User: The target is a class I/II-fold, pyridoxal phosphate-dependent aminotransferase from Pseudomonadota: MGICGSVIDEAIAAQVLEQRDRLLSDTHARIGQRLKTMREWIAGEPLVDWVEPTGGVVCLPHLSGLVGRDMTRFHQRLLADHGTYVGPGHWFDMPAQFVRIGFDWPTAAELQQGLAGISAAMRVELAAS

The starting design is a 63-residue minibinder: SLPFRLFPDPDKPGGIVMVIVDQKLSDASAKRLMELLDRLHDAYSRGDYDAADRIIEQMEAIS

A model of the two together, with the target as the first chain:
């Protein structure tokens, strides 16, 4: 296969690499936006803190406002009222006030709704006797 | 098919990090789903995928 075939192969390879770079950039941008959503929620929610993840698409927020509270009741209210369930701390050998959230899998709207639901359910739990 | 979406844990094969339910659940259904999710996590953790499949079938009956 002569010079013509080699030139075509190089052009195809360059096109494939350019498309891959665009797809990876779009994925990184989406994950960046989802992480920004998480940061904004943590910053605006005084009842939660975290060690910000250095990478990936999951995190382990600490619901510090619920220390000493009934976390089973919290999760039940979150699920029943807001259609959201997040990984409870005992699945990860952590105290019950830690939750594991995957922030890239849901749609942006689902994530926003889920985080707002967590904030609302925390306040319902704090108002309970 | 499930009336809700399960999201896997990328760091723990067979693990679940989040569930989104597209419909309202009664308090009884929410409690039942939480119990099934806890059992599902346990089944995945011990590698009992036959038990996990049976638990998923029970979840399909929730609403």
């Amino acid at each position: 296969m002569g010079i013509c075939g080699s030139v075509i192969d190089e052009a195809i390879a360059a096109q494939v690499l350019e498309q891959r770079d665009r797809l990876l950039s779009d994925t990184h941008a989406r994950i960046g936006q989802r992480l920004k959503t998480m940061r904004e929620w943590i910053a605006g929610e005084p009842l939660v803190d975290w060690v910000e993840p250095t990478g990936g698409v999951v995190c382990l927020p600490h619901l510090s406002g619920l220390v000493g509270r009934d976390m089973t009741r919290f999760h039940q209210r979150l699920l029943a009222d807001h259609g959201t369930y997040v990984g409870p701390g005992h699945w990860f050998d952590m105290p019950a006030q830690f939750v594991r959230i995957g922030f890239d899998w849901p749609t942006a709207a689902e994530l926003q709704q889920g985080l707002a639901g967590i904030s609302a359910a925390m306040r319902v739990e704090l108002a309970a006797s | 098919s499930l009336p809700f979406r399960l999201f896997p844990d990328p760091d723990k094969p067979g693990g679940i990090v989040m569930v989104i339910v597209d419909q309202k659940l009664s308090d009884a259904s929410a409690k039942r789903l939480m119990e099934l999710l806890d059992r599902l996590h346990d089944a995945y953790s011990r590698g009992d995928y036959d038990a996990a499949d049976r638990i998923i079938e029970q979840m399909e009956a929730i609403s």

Where do they meet?

Reply: All structures and binding changes here are computed predictions, not observations. Binder V17, V19 and V21 pair backbone to backbone with target G87, Y85 and G83. The neighbouring binder strand reaches target W105 and E110, while the binder's first helix lies across target L79, Y85 and W91. Every binder residue we discuss is numbered below 50, and every target residue above. Each candidate is compared with the parent, the best design so far.

User: Does the binder bind the target better with L33K/L37V?

Reply: No, it is predicted to bind worse. Both helix positions keep their partners, K33 against target L79 and V37 against Y85 and W91. A charge beside leucine and a shorter side chain beside the rings may both fit poorly, but their effects are not separated.

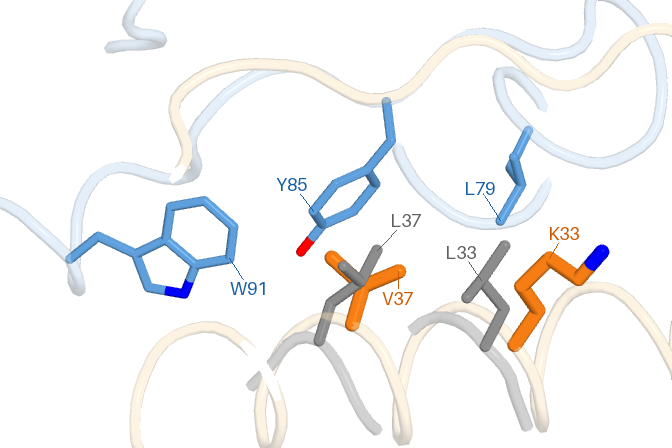
L33K and L37V beside target L79, Y85 and W91, with old side chains gray, new ones orange and target residues blue. These views use one predicted model apiece and draw its polar contacts as dashes; the text goes by what most predictions agree on, which may be fewer bonds.

User: Does P8F/V21P make this binder stickier?

Reply: No, it is modelled as about equally sticky. F8 only grazes target W105, losing the backbone hydrogen bond there. P21 still touches G83, but proline has no amide hydrogen and that backbone bond disappears too. These losses leave the unchanged outcome unexplained.

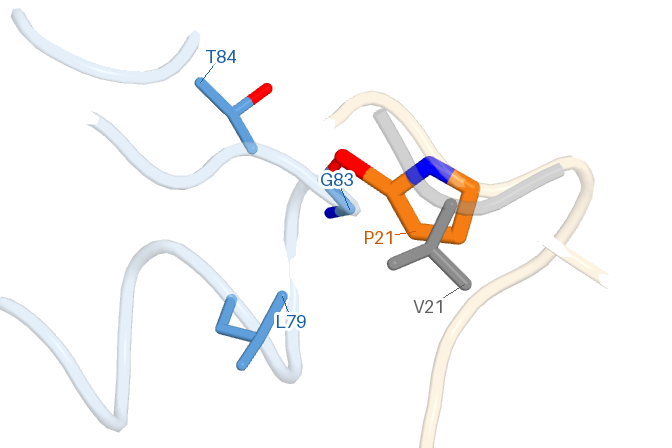
V21P near target L79, G83 and T84.

User: Hypothetically, would P8E make binding worse or better?

Reply: Neither, by prediction. This first-strand position gives up both its packing and its backbone hydrogen bond with target W105, suggesting that those contacts are dispensable.

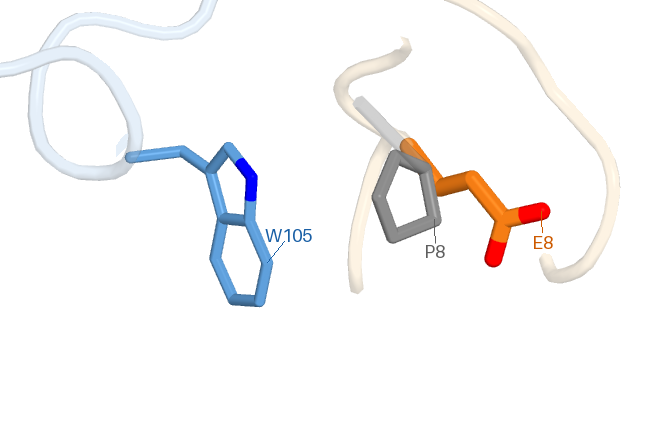
P8E beside target W105.

User: Comment on whether V21H/M34L favours or disfavours binding.

Reply: It is expected to do neither. H21 keeps the bond to target G83, which needs only the backbone. In the helix, L34 loses T72 but still rests against H75, Q76 and Y85.

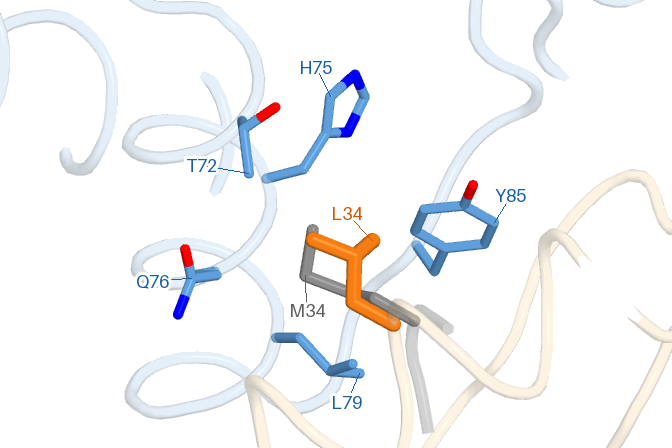
M34L among target T72, H75, Q76, L79 and Y85.

User: Is binding better with M34L/H41L?

Reply: No, computed binding is worse. L34 trades target T72 for L79, and L41 touches W91 as histidine does. Elsewhere, binder P8 comes away from W105. Since M34L is tolerated alongside V21H, suspicion falls on H41L, though this pair does not isolate it.

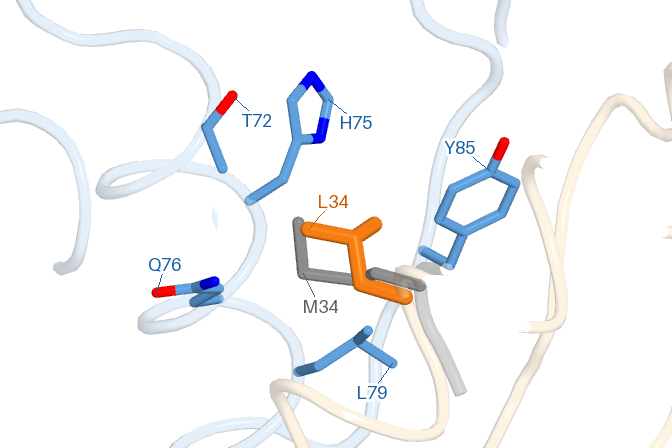
M34L with target T72, H75, Q76, L79 and Y85 around it.

User: Does V19F/L37H make the binder stickier?

Reply: No, far less sticky in the model. In the pairing strand, F19 loses the backbone bond and packing with target Y85 and meets T84 instead. H37 stays against Y85 and W91 but is more polar than leucine. Disturbed strand pairing, a poorer hydrophobic fit or both could be responsible.

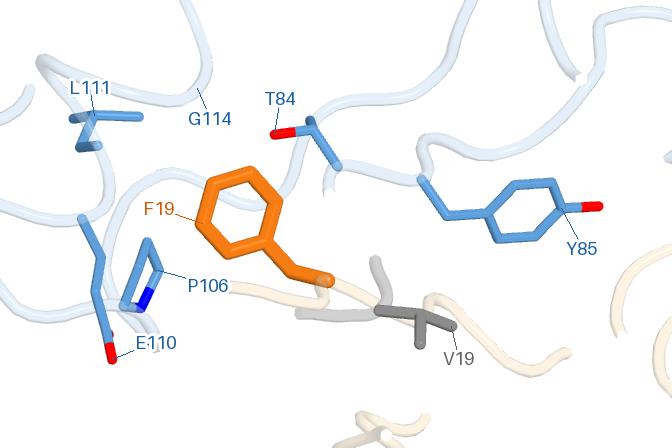
V19F near target T84, Y85, P106 and E110.

User: Would L33I/L37E make binding worse or better?

Reply: Far worse, the prediction says. I33 retains target L79, while E37 puts a carboxylate against Y85 and W91, where shedding its water is probably costly. The backbone bonds from binder V17 to G87 and P8 to W105 also vanish.

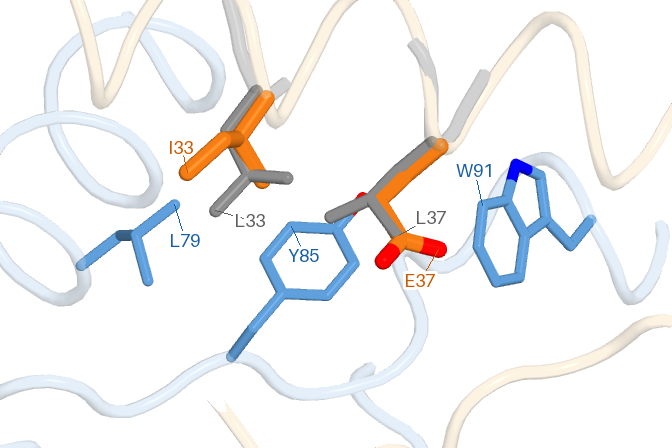
L33I and L37E by target L79, Y85 and W91, with the old binder overlaid on the new pose.

User: Does I16M/H41W favour or disfavour binding?

Reply: It does neither in the model. Loop residue 16 goes from brushing target W91 to lying against it, and W41 reaches H90 as well as W91. Binder V17 loses its bond to G87, however, which may offset the added packing.

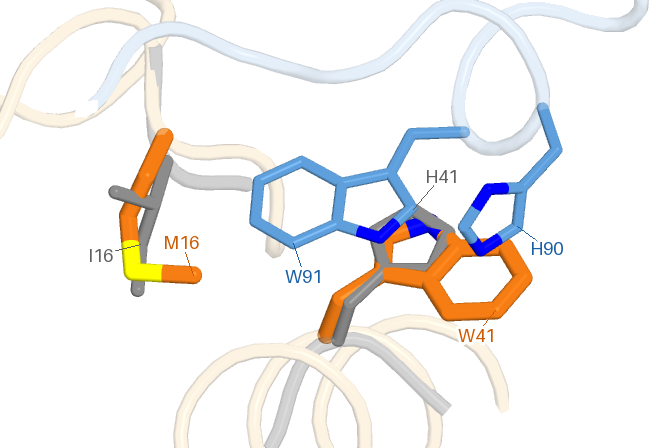
I16M and H41W beside target H90 and W91.

User: Does it bind better with V17S/I20L?

Reply: No, predicted binding is about the same. In the pairing strand, S17 loses the bond to target G87 and the packing against R100, while L20 keeps E110. Binder D9 gains contact with F92, possibly compensating.

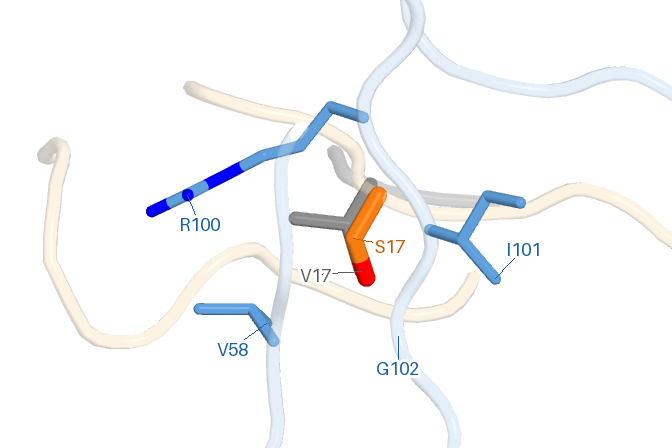
V17S among target V58, R100, I101 and G102.

User: Does P3K make the binder stickier?

Reply: Yes, it is predicted to be stickier, and this candidate becomes the parent. Neither residue at this loop position holds a steady target contact, and some contacts elsewhere drop out, including binder K12's hydrogen bond to target W91. The contacts do not explain the gain.

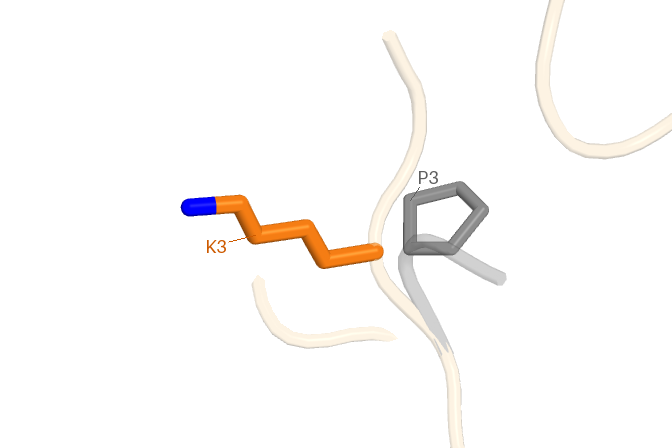
P3K, with no target residue close enough to draw.

User: Would L33K/L37I make this parent worse or better at binding?

Reply: Worse, as computed. K33 still meets target L79 and I37 still meets Y85 and W91, though binder A30 loses L79. Isoleucine preserves hydrophobicity, so the cost may lie in its branching or in the lysine, which is also present in L33K/L37V.

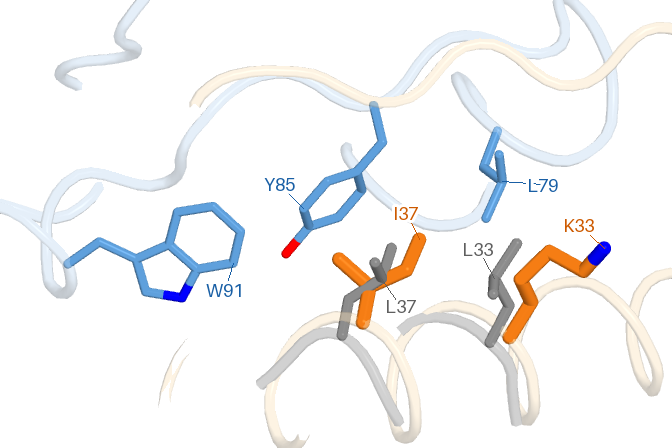
L33K and L37I beside target L79, Y85 and W91.

User: Comment on whether P8E/D38Y favours or disfavours binding.

Reply: It favours predicted binding, and both mutations join P3K in the parent. E8 lets go of target W105. In the helix, Y38 replaces aspartate's hydrogen bonds to H90 and W91 with packing against W91. Meanwhile binder R5 gains W105, and F7 exchanges P106 for V58 and G102. Aromatic packing or the resettled strand could help. P8E alone is neutral on the earlier parent, but neither mutation is isolated on this one.

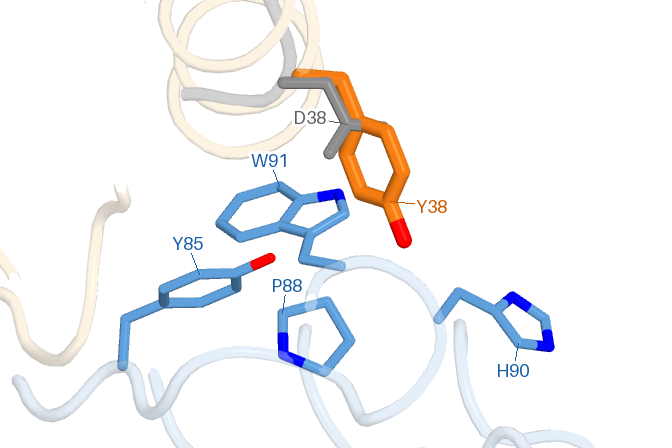
D38Y near target Y85, P88, H90 and W91.

User: Does the binder bind better with L37T?

Reply: No, it is expected to bind far worse. T37 touches target Y85 and W91, whereas this parent's leucine touches only Y85, and binder M18 loses I101. Threonine is smaller and polar, so it probably fills this hydrophobic spot poorly despite touching both rings. Here the effect traces to position 37 alone.

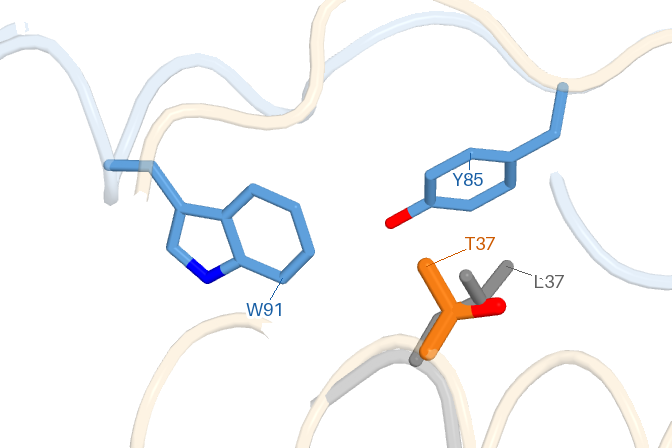
L37T beside target Y85 and W91.

User: Does F7Y/H41K make it stickier?

Reply: No, about equally sticky by prediction. Y7 keeps the ring's contacts with target V58, G102 and W105. K41 remains against W91, plausibly through the hydrocarbon part of its side chain.

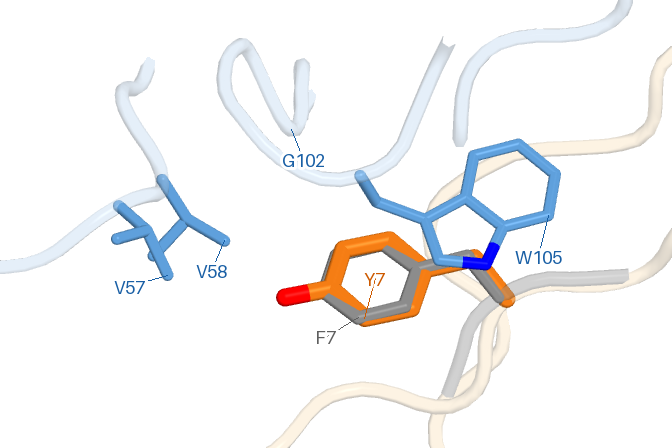
F7Y among target V57, V58, G102 and W105.

User: Hypothetically, would A30K/K31V make binding worse or better?

Reply: Far worse in the model. In the helix, K30 keeps target A80 but loses L79, and V31 gives up a faint contact with Q76. Binder F7 also leaves V58 and G102. A long, charged side chain replacing a snug alanine may shift the binder, though K31V could contribute.

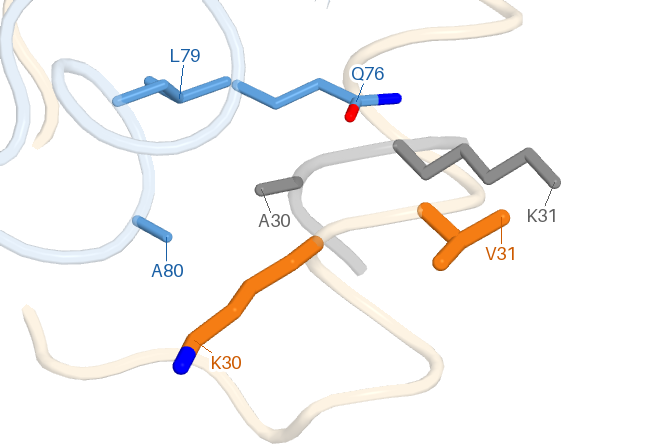
A30K and K31V near target Q76, L79 and A80.

User: Does R5Q/K24Y favour or disfavour binding?

Reply: It strongly disfavours predicted binding. Q5 loses arginine's salt bridge to target E110 and its packing against W105, and binder F7 again leaves V58 and G102. Loop residue 24 loses only a glancing touch with A80, so R5Q is the likelier cause, although unproven.

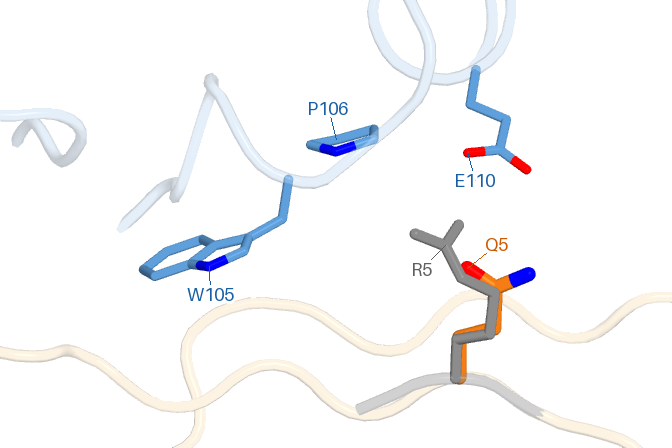
R5Q beside target W105, P106 and E110.

User: Is binding better with Y38D/H41K?

Reply: No, it is computed to be about the same, so the parent stays. D38 recovers its hydrogen bonds to target H90 and W91 in place of tyrosine's packing, and K41 keeps W91. Either chemistry seems workable at 38, which cautions against crediting the earlier gain to tyrosine alone.

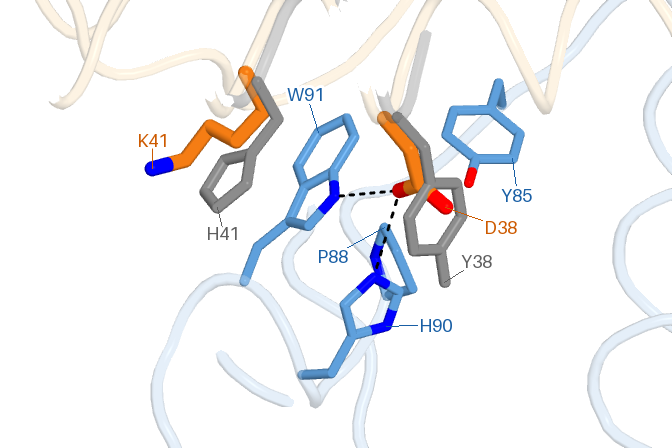
Y38D and H41K near target Y85, P88, H90 and W91.

User: Which design is best overall?

Reply: It is P3K/P8E/D38Y, predicted to bind far better than the start, with a confidently modelled interface: SLKFRLFEDPDKPGGIVMVIVDQKLSDASAKRLMELLYRLHDAYSRGDYDAADRIIEQMEAIS

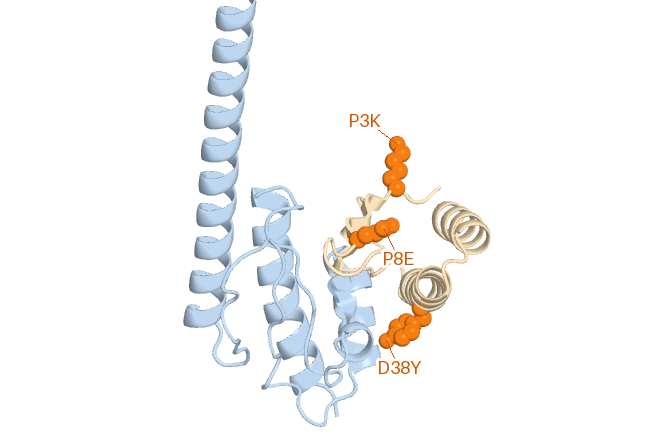
The final complex, target pale blue and binder pale orange, with the P3K, P8E and D38Y side chains as orange spheres.

User: What does this target want from a binder?

Reply: The predictions favour a strand paired with target G83, Y85 and G87, flanked by a helix presenting hydrophobic side chains to L79, Y85 and W91. Leucine at binder 37 has the clearest support. Paired mutations also suggest keeping valine at 19, a small residue at 30, a hydrophobic one at 33 and arginine at 5, opposite target E110. Either phenylalanine or tyrosine suits position 7, and tyrosine or aspartate can serve at 38. Lysine at 3 is favoured for reasons the contacts do not reveal.

The predictions argue against polar or charged residues at 37. Less certainly, since they arrive with other mutations, they also argue against a bulky ring at 19, lysine at 30 or 33, leucine at 41 and losing the charge at 5.